Biochemist: Which surface of the target does this minibinder cover?

Structural biologist: A mostly helical face of a Fic/DOC family protein from Clostridia, with hydrophobic patches bordered by arginines and lysines. Every structure and binding effect we discuss is computed, not measured.

Biochemist: The target sequence is MISGSKHRPPEGLFVRELMRDLLEWYKENKAKLHPVELAAVFHHKFTYIHPFVDGNGRVARLLMNLILMKNGYPPAVIKVEDRLEYLEALEKASVKGNLKDFIDFIAGQVEKSLDEYIKILGLQREIPERMNGLEA

The starting binder is QELTKEEKAELKQAVRIHNKYNPGFDDDDDDDDFLDEDSENPEKRLRALAVKALAAVLLNGSSSEPVLDVFDRMAALR

Backbone model:
Amino acid sequence: MISGSKHRPPEGLFVRELMRDLLEWYKENKAKLHPVELAAVFHHKFTYIHPFVDGNGRVARLLMNLILMKNGYPPAVIKVEDRLEYLEALEKASVKGNLKDFIDFIAGQVEKSLDEYIKILGLQREIPERMNGLEA
Amino acid sequence: QELTKEEKAELKQAVRIHNKYNPGFDDDDDDDDFLDEDSENPEKRLRALAVKALAAVLLNGSSSEPVLDVFDRMAALR
């Protein structure tokens, strides 16, 4: 235990270094991990750092979904009825260091979104394409 | 910080999807605009800048330096 508070960096400086490490981790792993795992682990690491006064969970979910969408996946949707499972899996990752339940949870949510996205695309026929061709 | 027009649209779409499907079970109000660089709250302004800089890293591999600069500014605020 360090007894002098003078040996601890200011909290904001500590956050800066943790965020740098997270982004280095992302750059190093973005071509190595499956995109769903990459996004879920990023979410957990981000919330663990807790860089903002407020909104960390919402920003983490936003950034996770950006990673998913960049890699051709639909966003993971977490509804009110999913909240307990989501929070329990995230807490287990933070307390026990075991991210498997959280990754599996996010994968399940992505699969649900894929199923719905496919149905929507099936309903969105080629009408927009024909309309564009008519105006050309 | 160097988001293309398409990447800005992707970010806005991700925010819209998030707001639609993640209503209010967090520690925040639901009206919070993560991209509002004009907020009266300096913490929220810096958070918006950080989110955009993070998006640039995630979407197009931009340098991490703008993200770190925003966190330096957040630390100075506190």

Each design mutates the template, meaning the best binder so far. What comes of L11→I, E43→R and G61→S?

Structural biologist: The predicted effect is neutral, so the template stays. In helix 1, I11 meets target L66 just as leucine does. R43 loosens the contact with target V53, while S61, in a loop, adds a hydrogen bond to target K30.

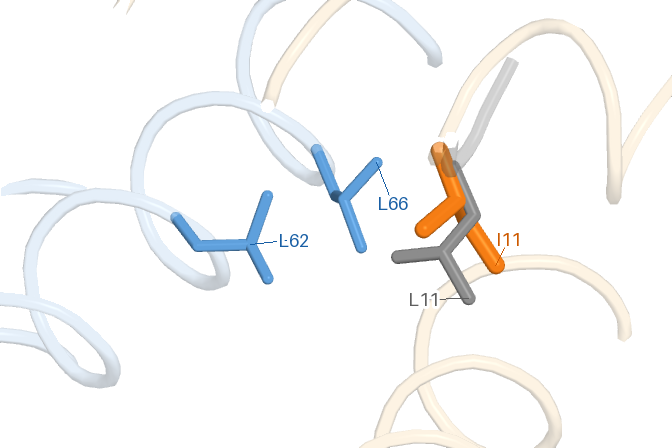
L11→I beside target L62 and L66, with the old side chain gray, the new one orange and target residues blue. Only one of the repeated predictions is pictured each time, with dashes for its possible hydrogen bonds; some don't hold up in repeat predictions, and the text doesn't count them.

Biochemist: What about D28→Y with V57→F?

Structural biologist: They are computed to make no real difference. Y28 keeps the loop's contact with target R58. In helix 2, F57 rests against target L23, Y26 and K27, which valine only grazes, but binder L58 and S64 lose hydrogen bonds, perhaps offsetting that gain.

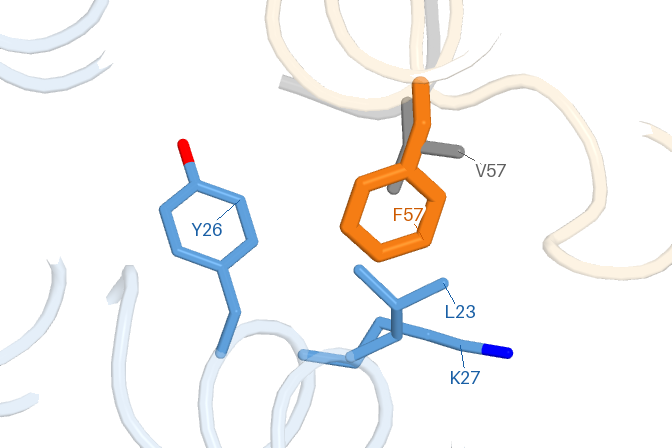
V57→F with target L23, Y26 and K27.

Biochemist: And L11→I, N22→D and D29→Q?

Structural biologist: The predicted effect is again neutral. I11 still touches target L66, and D22 forms a salt bridge with target R61. Position 29 gives up its backbone hydrogen bond to target R58, but binder D31 supplies one.

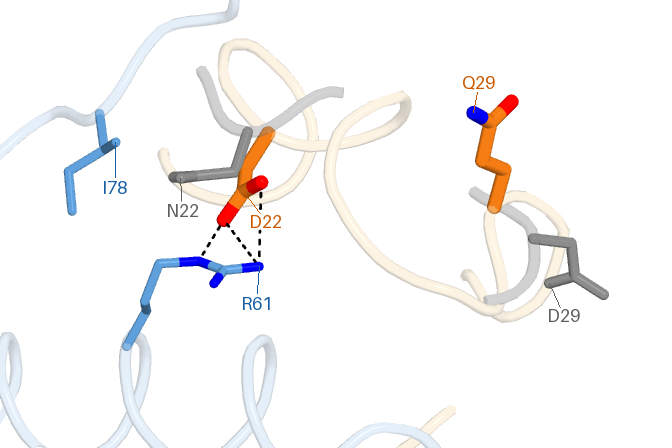
N22→D and D29→Q with target R61 and I78.

Biochemist: How do F25→E and R78→L fare?

Structural biologist: The prediction is essentially unchanged. Loop residue F25 lies against target R61, I78, R83 and Y86, and glutamate abandons all four, so those contacts seem dispensable here. Position 78 goes from marginal contact to nothing lasting.

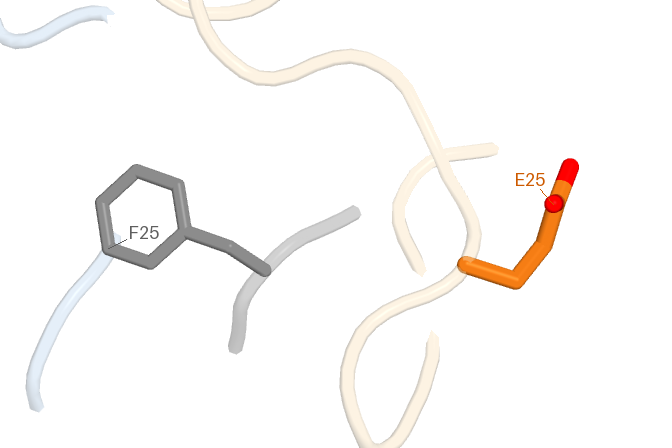
F25→E, with the old binder laid onto the new pose and no target residue near enough to draw.

Biochemist: What happens with F34→L and L59→K?

Structural biologist: The predicted effect is positive, and both mutations enter the template. L34, in the loop, touches target R58 and V59 as phenylalanine does. At the end of helix 2, K59 only brushes target K70, losing leucine's backbone hydrogen bond. These contacts don't explain the gain.

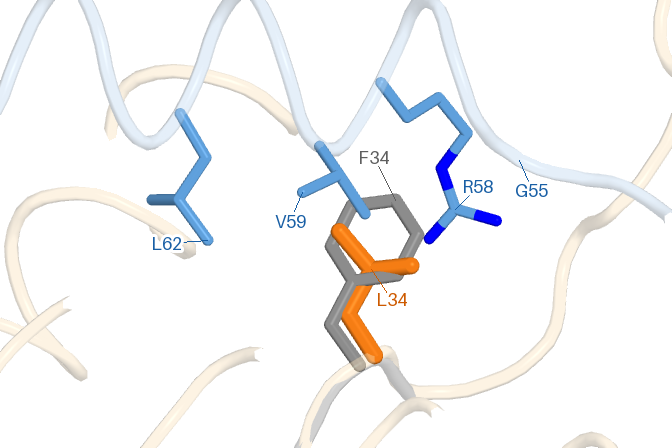
F34→L with target G55, R58, V59 and L62.

Biochemist: And D26→Y, A50→H and L54→N?

Structural biologist: They are computed to be strongly unfavorable, and the binder cannot be placed reliably. In the template, D26 pairs with target R61, A50 sits against target F52, and L54 nestles among target M19, L23 and L63. Polar asparagine probably suits that hydrophobic patch poorly, though any of the three could be responsible.

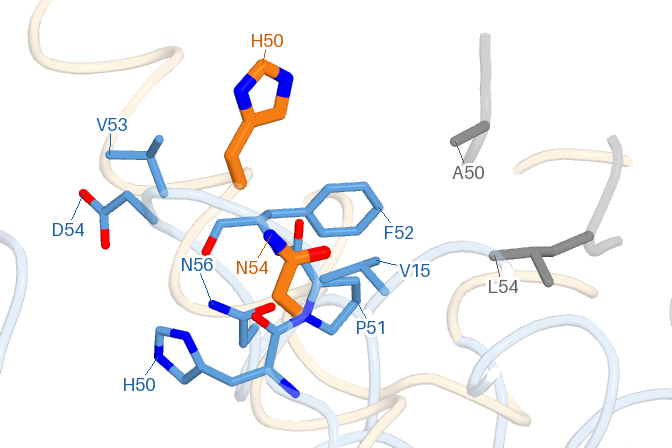
L54→N and A50→H laid onto the earlier pose, near target V15, H50, P51, F52 and V53.

Biochemist: What do D27→M, D31→E and F71→K do?

Structural biologist: Their predicted effect is strongly negative. The loop positions have little contact before or after. In helix 3, however, F71 fits among target V15, R16, M19, P51 and F52, and lysine holds none of them. The binder shifts, and its S64, V67 and L68 lose contacts, suggesting that the ring anchors this helix.

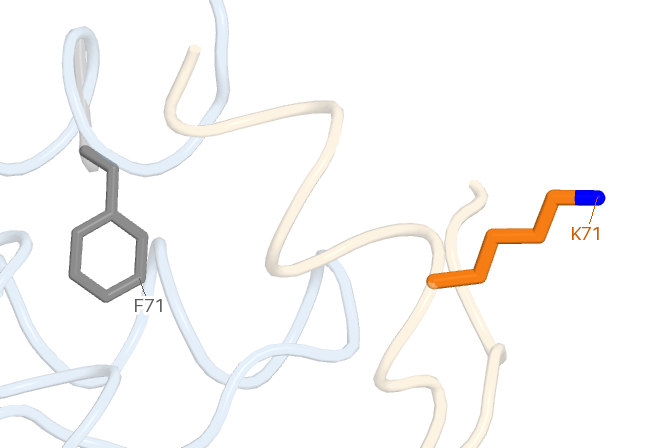
F71→K, with the old binder laid onto the new pose and no target residue within drawing range.

Biochemist: How about I17→S with K59→Y?

Structural biologist: The computed result is level with the template, which keeps K59. Serine lets go of target P75, while Y59 leans on target L66 and makes a backbone hydrogen bond to target K70. Loss and gain may cancel.

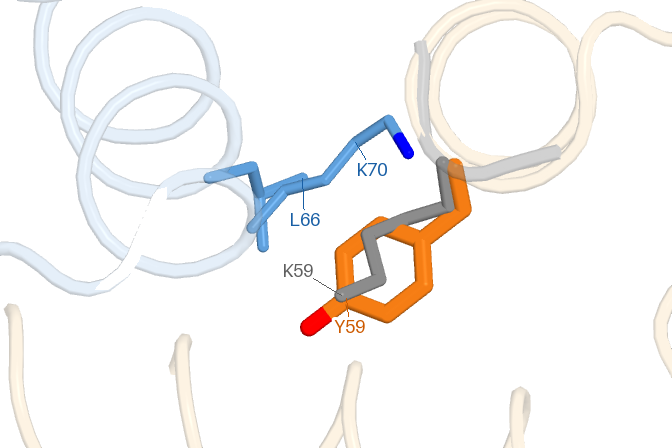
K59→Y with target L66 and K70.

Biochemist: And L58→K with D72→G?

Structural biologist: This pair is computed to be highly unfavorable, leaving no trustworthy pose. The template's L58, in helix 2, occupies a pocket of target Y26, F42, L63 and I67, where burying a charge should be costly. Glycine also removes D72's salt bridge to target R16 and may weaken helix 3.

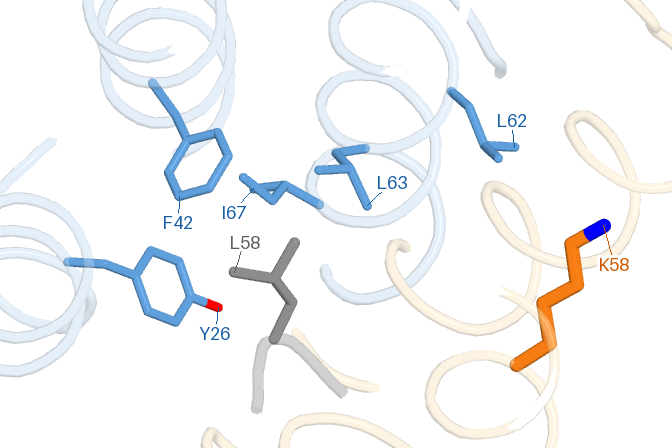
L58→K laid onto the earlier pose, among target Y26, F42, L62, L63 and I67.

Biochemist: What follows from E43→M, L58→Y and R78→S?

Structural biologist: A large negative effect is predicted. Y58 keeps the pocket contacts and adds target L66, but the backbone hydrogen bond to target Y26 disappears, and binder L54 leaves target M19. The bulkier ring may unseat helix 2. M43 also slackens against target V53, and S78 loses an already faint contact.

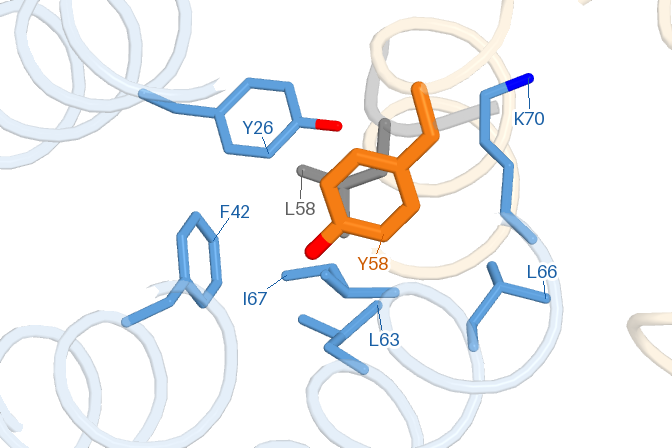
L58→Y with target Y26, F42, L63, L66, I67 and K70.

Biochemist: And L34→K with L58→N?

Structural biologist: The predicted effect is severely negative, with no dependable placement of the binder. Asparagine is probably too small and polar for leucine's pocket. K34 would also bring a positive charge to where leucine meets target R58 and V59, so the blame may be shared.

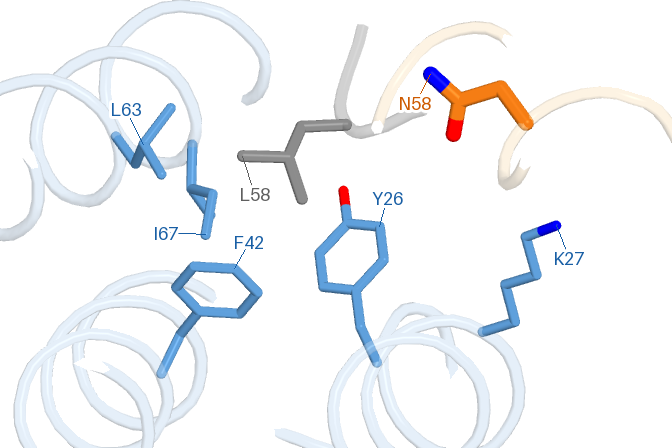
L58→N laid onto the earlier pose, with target Y26, K27, F42, L63 and I67.

Biochemist: How does D31→S with F71→H turn out?

Structural biologist: It is computed to be very unfavorable. Position 31 has little contact to lose, but H71 leaves phenylalanine's site. The pose shifts, and helix 3 slips from target L23 and R16, as with lysine. The site seems to need a hydrophobic side chain, which a polar ring cannot replace.

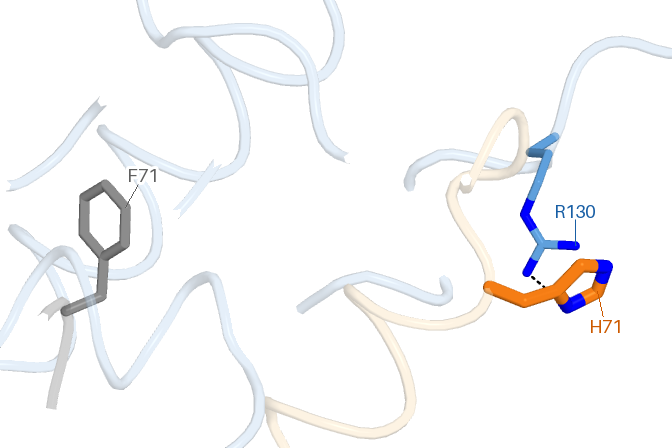
F71→H, with the old binder laid onto the new pose, near target R130.

Biochemist: What about D30→P and A50→R?

Structural biologist: The prediction is strongly negative. Proline removes the loop's backbone hydrogen bond from position 30 to target R58. R50 still touches target F52, but binder F71 loses target R16 and P51, and binder M74 loses F52. A large residue at 50 may crowd helix 3, which would also fit the histidine result.

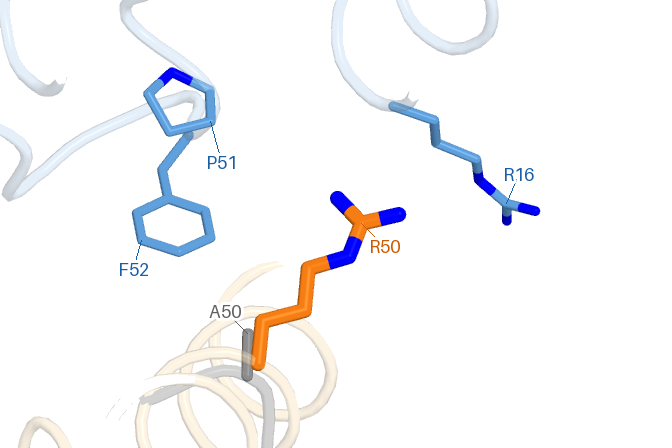
A50→R with target R16, P51 and F52.

Biochemist: And D27→E, S64→N and D72→T?

Structural biologist: No appreciable change is predicted. E27 approaches target D54, a like charge. In helix 3, N64 preserves serine's contact with target L23 and hydrogen bond to target K27. T72 trades the salt bridge with target R16 for a hydrogen bond, so that charge appears optional.

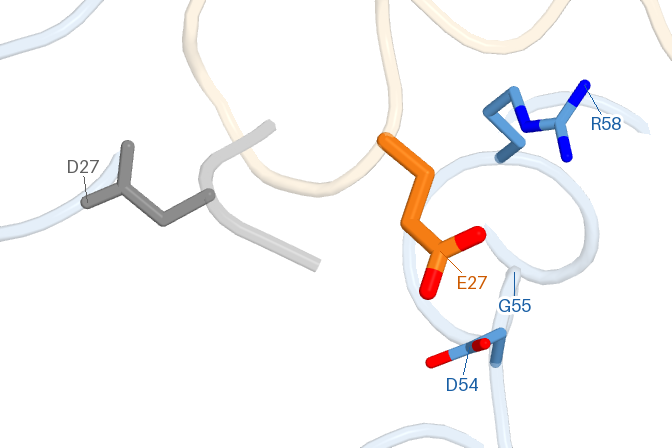
D27→E, with the old binder laid onto the new pose, near target D54, G55 and R58.

Biochemist: What comes of V15→A, H18→E and D30→G?

Structural biologist: They are computed to be favorable, and all three join the template. In helix 1, E18 keeps histidine's contacts with target R58 and R61 and adds a salt bridge to R61. A15 recedes from target L62 as binder A14 reaches it. G30 retains the backbone bond to R58, while binder F25 leaves target R61, I78 and R83. Charge pairing plausibly helps, but no mutation is isolated, and D22's earlier bridge came with no net gain.

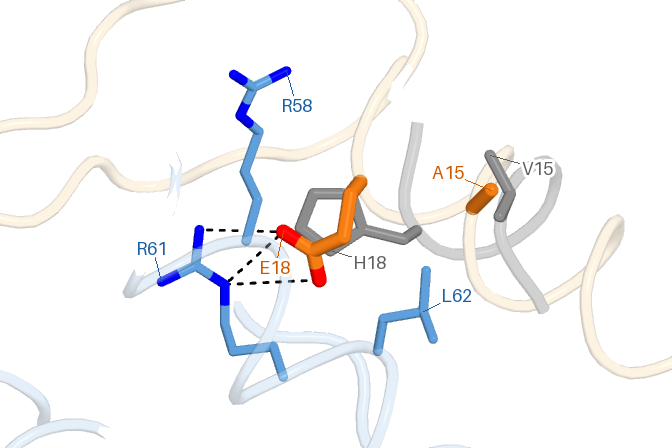
H18→E and V15→A with target R58, R61 and L62.

Biochemist: And L58→Y with S64→R?

Structural biologist: The predicted effect is negative. Y58 reaches further, to target L66 and K70, but again loses the backbone bond to target Y26, and binder K59 loses contacts with L66 and K70. R64 exchanges target L23 and K27 for contact with R20 and a salt bridge to E24, so tyrosine may not be the only cause.

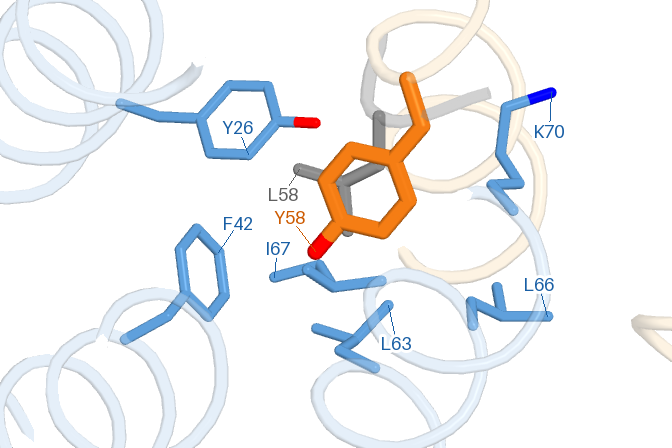
L58→Y among target Y26, F42, L63, L66, I67 and K70.

Biochemist: Which design is best overall?

Structural biologist: The one carrying V15→A, H18→E, D30→G, F34→L and L59→K. Its interface is modelled with confidence, and it is predicted to be far better than the start.

Its sequence is QELTKEEKAELKQAARIENKYNPGFDDDDGDDDLLDEDSENPEKRLRALAVKALAAVLKNGSSSEPVLDVFDRMAALR

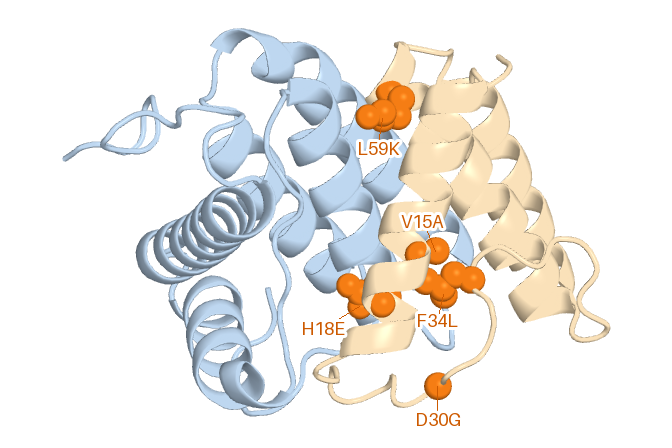
The final complex, with the target pale blue, the binder pale orange and side chains that differ from the start as orange spheres.

Biochemist: So what does this target want from a binder?

Structural biologist: The predictions favor hydrophobic anchors, though these were only mutated alongside other positions: binder L58 in the pocket by target Y26 and F42, F71 between target M19 and F52, and probably L54 against target L63. They favor a small residue at binder 50, a small polar one at 64, and acidic side chains such as E18, D28 and D32 facing target R58 and R61, with the loop backbone free to bond to R58. They disfavor polar or charged replacements for the anchors, tyrosine at 58, bulk at 50 and possibly proline at 30.